The surface this binder covers is mostly one face of a helix near the C-terminus of its target, an IPExxxVDY family protein from Bacteroidota. It runs from a cluster of glutamates, past exposed phenylalanine and leucine side chains, to a lysine-rich end, with an N-terminal loop alongside.

The target: MAAKKNVIKVDPFDDLIVICISSTGKDYALAWHINDKLGLELSRRDDLLKADTFGDLSFSFYYFDEGENQNIFNLIANNSEGNLLLSLPLRTDYFLIIRNRINEARLTQILNTLRSIPQVQLAYQLDLSKHKQVDVMLEEVEFHELSTLKKQQKRQHKN

The starting binder, a 94-residue minibinder: DDDDDDDDEEEEEELEELLIEQYEKLLAPLRRFSEKKRAGEATKEDEEEILRLYKDMMKNVIKMMKINPEKGAQNLRQLAGVLRLFIRILARQQ

Backbone model:
């Protein structure tokens, strides 16, 4: 009988936070309000693509890097012409992903600030341990980030 | 006087093009590895392929660090991102 390899399981996304946002506004209006209220500079990048039977679904994608080992923020629309990037029990119109570790006090401030935006009906931190399907989305976001950064480097090189 | 200026600029340009190519050639196998791992079909050979490609690129990042530290650092950050994603994929199962 072959011995089974024992592996300690590690949460692959233990260094990031997913905030689910319910909002009636357009993606660019929400991004503007988030930038204004949180002092961020979210800017539109190439859309996040999801394969579908009749071609790729395209979800708006915003990015801001605070630099110097601080946080990276992604704002992602969950809806593309009636199709969801990720289906969750509570309706979610956007995800705000905060990458790199963040202290609890700052996270609380971000959540409270999001809830103060008039167009935001709900904002809460998703429990990643209870929603393993989110791992697929988070992995696709990371691939998207790596691919997008390289396209920018190619443009700079050709100058 | 030694006319090395043109050689150095040409070497840097060729190295940057190689690094761009190596990076692109690393992302596709990494995506395939993730898909195979999720399907329970990933092998040790698949894992070793990713590590080989990573090490090959790292060698050239080190060369670039000596020629142009700013471009070297940019490439190192990208390669570190690839390694971080690889580790996340490995940790996902079991």

Every structure and outcome here is computed, with a prediction rather than an assay deciding each verdict. Each round makes substitutions in the incumbent, the best design so far.

Round one changes the binder by Y23H and Q78D, with no net effect on predicted binding. In the binder's first helix, H23 still touches target K150 but loses tyrosine's packing and backbone hydrogen bond with L146. In its third helix, D78 trades a hydrogen bond to target Q153 for a salt bridge with K150. Loss and gain may cancel, and the starting design stays.

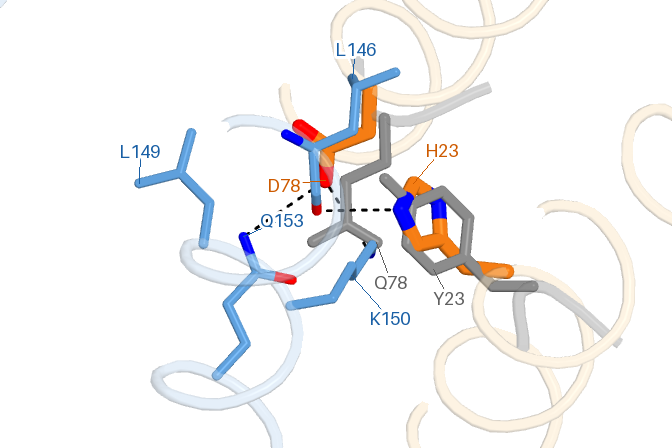
Y23H and Q78D beside target L146, K150 and Q153, with old side chains gray, new ones orange and target residues blue. These views use one predicted model apiece and draw its polar contacts as dashes; a bond that most other predictions lack is treated as absent in the text.

In round two, E16Q and R31I are predicted to destabilize the complex severely. Binder E16 had hydrogen-bonded to target Q153 and rested on H157, while R31 paired with E140 and lay against F143. The variant cannot be placed reliably, so no new contacts explain its rejection.

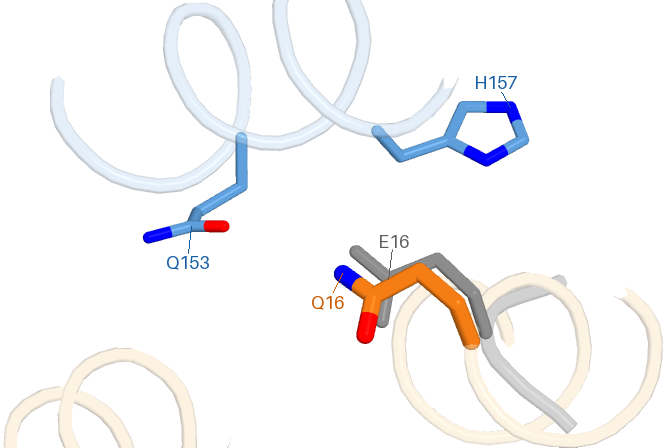
E16Q with target Q153 and H157.

With E16M and Q94N, round three's modelled binding is about the same. Methionine cannot keep glutamate's hydrogen bond but packs against target Q153 and H157, and binder position 94 has no steady contact either way. The incumbent stays, though its E16 looks replaceable.

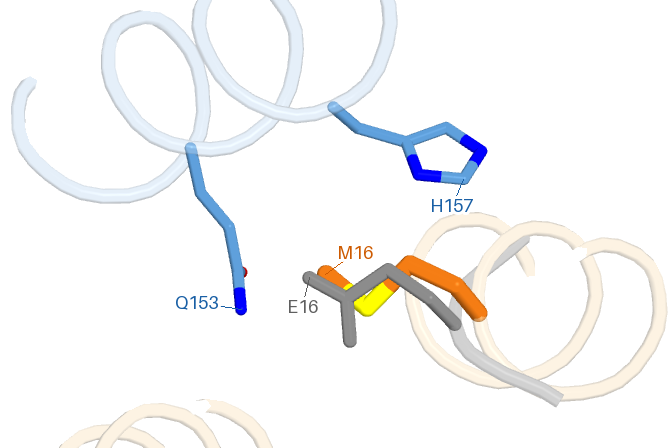
E16M next to target Q153 and H157.

Round four brings R38L and L85R, and what follows is a large predicted impairment, with no dependable pose. Binder R38 had touched target V136 and paired with E139, while L85 sat against E142, F143 and L146. Removing a salt bridge or putting a charge on that largely nonpolar patch could each be responsible.

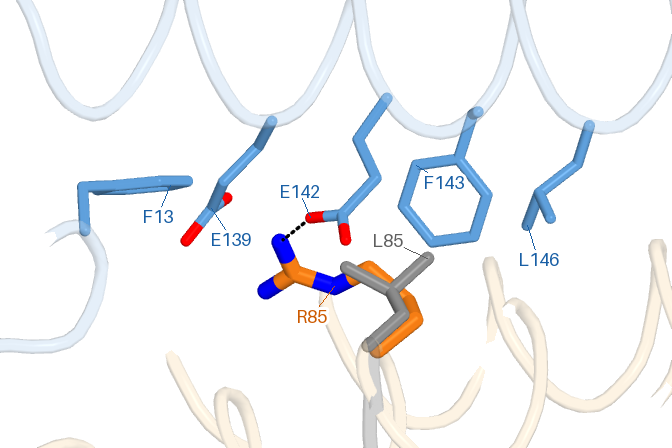
L85R among target E142, F143 and L146.

E16H and R31E, in round five, greatly destabilize the modelled complex. H16 packs on target Q153 and H157, much as methionine did. E31 still touches F143, but an acid now stands where arginine paired with target E140. Both variants that remove R31 fare badly, which suggests its positive charge matters, although both also alter position 16.

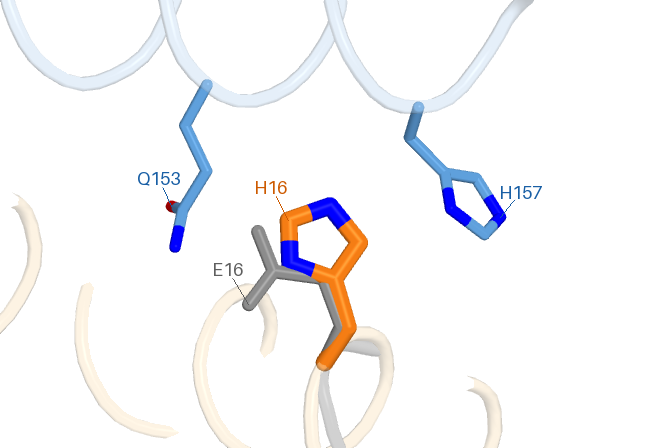
E16H alongside target Q153 and H157.

Round six's L85E and R92E would make predicted binding little different. The binder, however, adopts another pose. E85 leaves target E142, F143 and L146 and only grazes M1, while position 92, in the binder's terminal loop, loses its salt bridge to E139. This tie says little about tolerance for acids at the original site, and the incumbent stays.

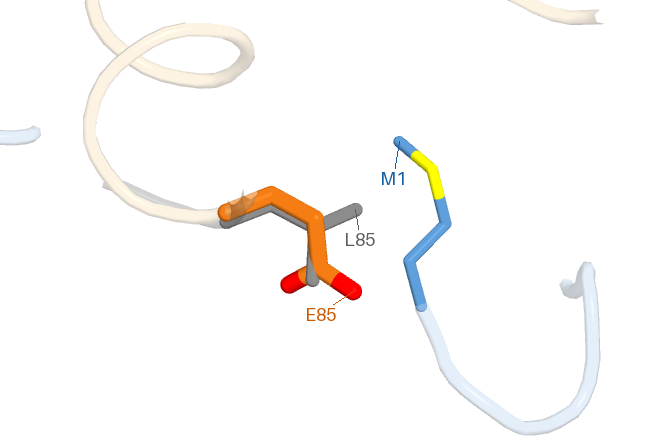
L85E near target M1, with the old binder laid onto the new pose.

Round seven introduces E24G and G81A, with no net predicted effect. Glycine gives up the salt bridge to target K154, and A81, like the glycine before it, only brushes L146. That bridge appears dispensable here, but neither substitution is kept.

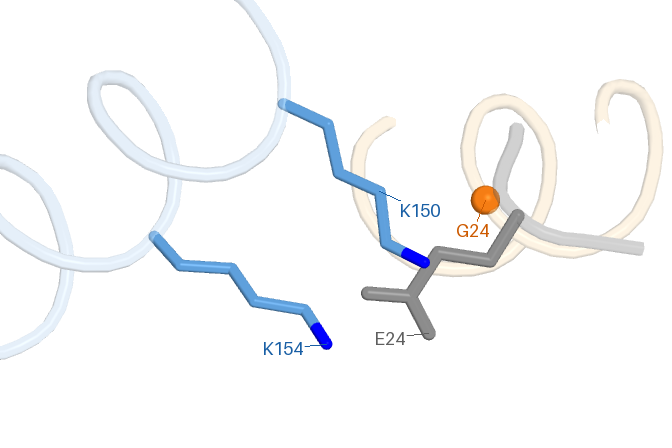
E24G by target K150 and K154.

In round eight, I20V and V82M destabilize the computed complex and are dropped. Binder I20 had packed against target K150, K154 and H157, whereas the shorter valine holds no steady contact. M82 is as marginal against L146 as V82 was, so lost reach at position 20 is the likelier cause.

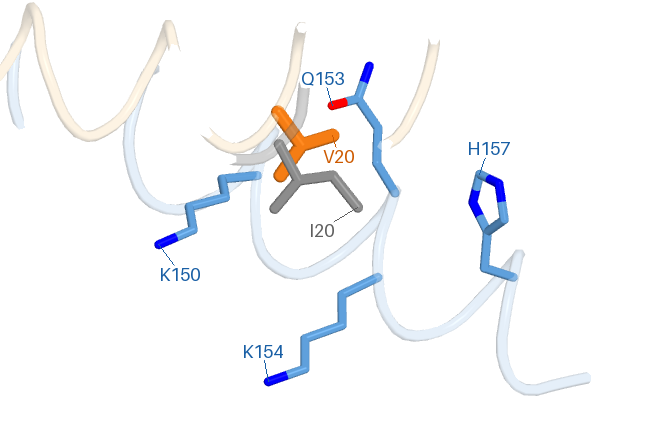
I20V facing target K150, K154 and H157.

Round nine's E13S and Y23F make predicted binding stronger. Binder position 13 only skims target H157 before and after. Without its hydroxyl, the ring at 23 loses the hydrogen bond to L146's backbone but packs on L149 as well as L146 and K150. A nonpolar ring plausibly suits these leucines and the lysine's hydrocarbon stem, though its contribution is not isolated. Both substitutions enter the new incumbent.

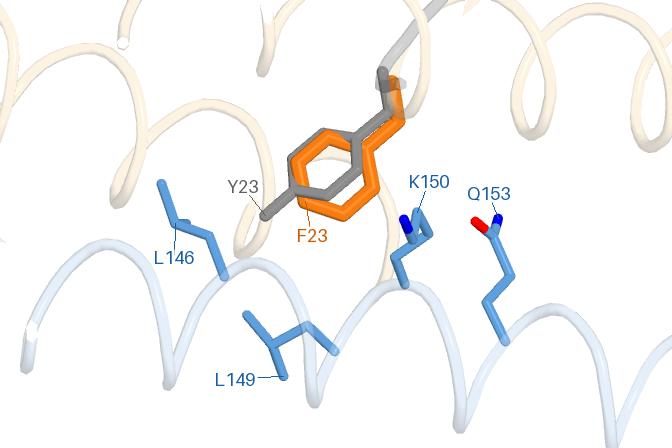
Y23F against target L146, L149 and K150.

Round ten applies G81I and V82R, and predicted binding is impaired. I81 still hardly reaches target L146, and R82 packs on it as valine does in the incumbent. Farther away, binder E17 and I20 lose contact with H157. The added bulk may disturb the fit, but the local contacts offer no clear explanation.

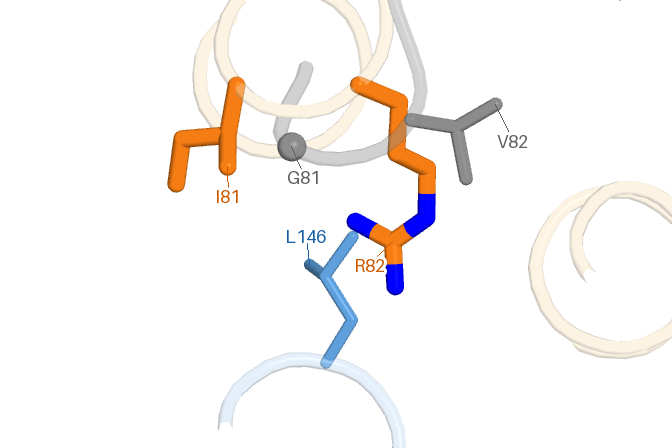
G81I and V82R near target L146.

F23R and R38N, in round eleven, sharply destabilize the predicted complex, leaving no trustworthy pose. The first replaces the ring on target L146, L149 and K150 with a positive charge beside a lysine. The second removes the charge that paired with E139. Either could be costly.

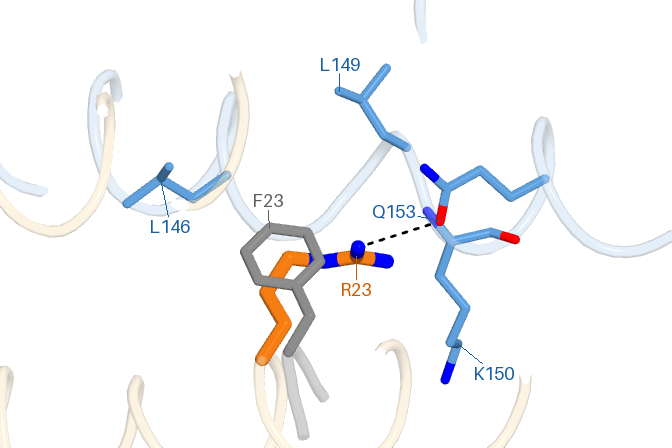
F23R with target L146, L149 and K150.

With F23S and L27Q, round twelve's modelled binding is much weaker. Serine barely reaches target L146 and K150, where the ring had packed. Binder L27 had also rested on L146, but glutamine makes only glancing contacts around it. Two polar replacements probably leave the target's hydrophobic patch poorly covered.

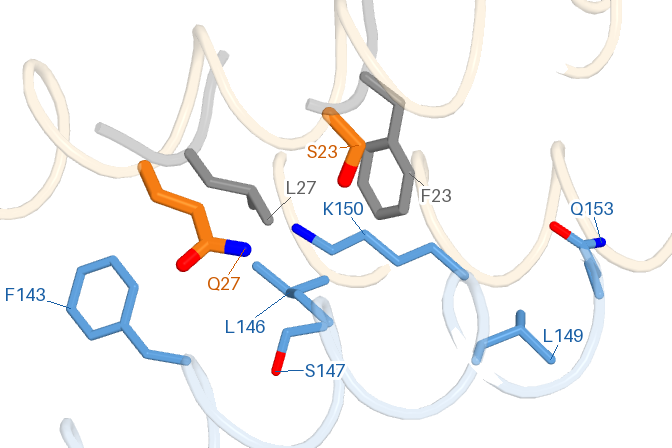
F23S and L27Q over target F143, L146 and K150.

Round thirteen makes L27S and R38K, and a large predicted impairment follows. The pose shifts, with S27 losing target L146 and only grazing F143. K38 keeps the positive charge yet scarcely touches E139, losing arginine's salt bridge and its contact with V136. Reach may matter alongside charge, though the substitution at 27 could also explain the slip.

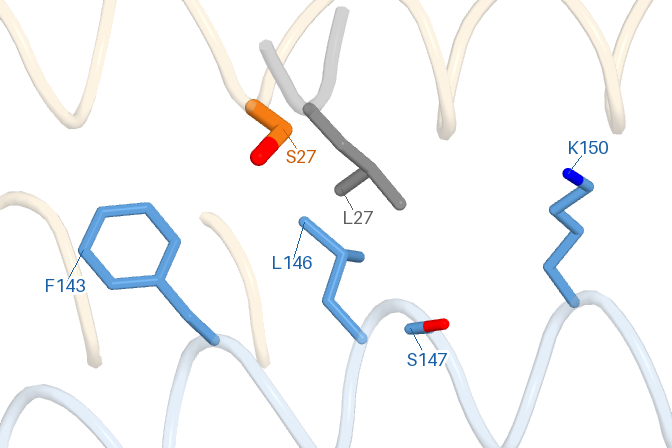
L27S near target F143 and L146.

In round fourteen, I20D and N75T destabilize the modelled complex. D20 forms salt bridges with target K150 and K154 but gives up isoleucine's packing on Q153 and H157, and binder E16 and E17 also lose H157. T75 drops a faint contact with Q153. The new charge pairs apparently fail to cover these losses, and the incumbent stands.

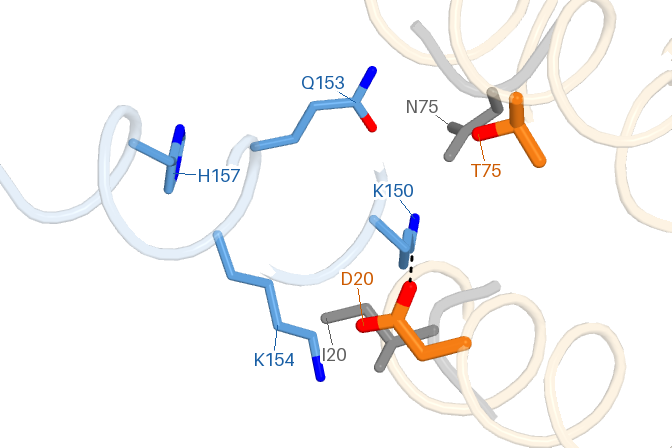
I20D and N75T with target K150, Q153, K154 and H157.

Round fifteen's S34M and Q78D strengthen predicted binding. Serine had hydrogen-bonded to target E139, whereas methionine spreads across E139, E140 and F143, plausibly extending the nonpolar cover. D78 exchanges contacts with L149 and Q153 for a salt bridge to K150. Binder R38 also gains a bridge to E140, while I20 loses its packing. Q78D was part of a tie in round one, but with a different partner and background, so the credit stays shared. This design becomes the incumbent.

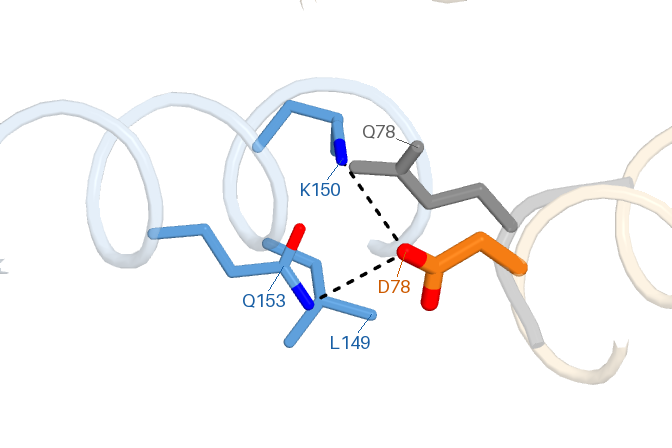
Q78D beside target L149, K150 and Q153.

Round sixteen changes the binder by I20F and K25E, with no net effect on computed binding. F20 packs on target K150 and K154, where isoleucine now only brushes K150, and position 25 has no steady contact either way. The extra packing brings no evident gain, and neither substitution is kept.

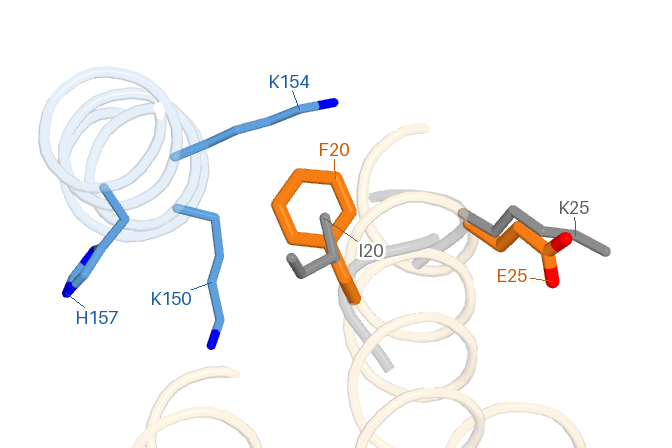
I20F by target K150 and K154.

The best design overall is round fifteen's, carrying E13S, Y23F, S34M and Q78D. Its interface is confidently modelled, and its predicted binding is far better than the starting design's.

Its sequence: DDDDDDDDEEEESELEELLIEQFEKLLAPLRRFMEKKRAGEATKEDEEEILRLYKDMMKNVIKMMKINPEKGAQNLRDLAGVLRLFIRILARQQ

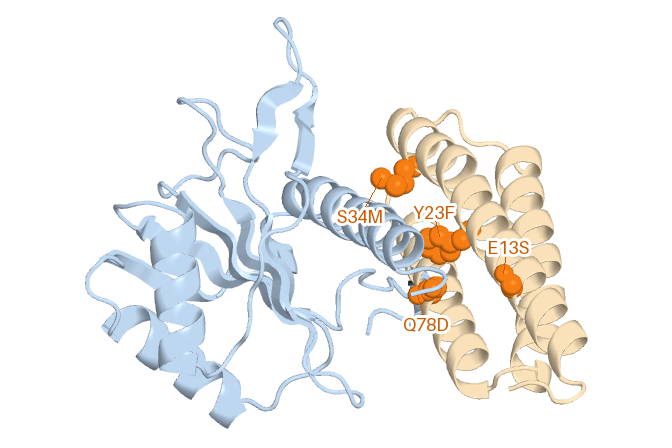
The final complex, with the target pale blue, the binder pale orange and side chains that differ from the start as orange spheres.

For this target, the predictions favor a nonpolar center flanked by complementary charges, with the caveat that every substitution came paired with another. Binder F23, L27, L30, M34 and L85 cover the patch around target F143 and L146, calling for a ring at 23 and sizeable hydrophobic side chains at the others. At the acidic end, arginines at binder 31 and 38 pair with target E139 and E140. Binder R92 also meets E139, and R88, never varied, bridges D15 and E142 while resting on P12 and F13. At the basic end, binder D78 pairs with target K150, and E24 makes a seemingly optional bridge to K154.

The predictions argue against small or polar residues at 27, serine or arginine at 23, and giving up the arginines at 31 and 38. They also disfavor valine or aspartate at 20 and enlarging 81 and 82 together. Both designs with a charge at 85 lose the original pose, so leucine remains the favored choice there.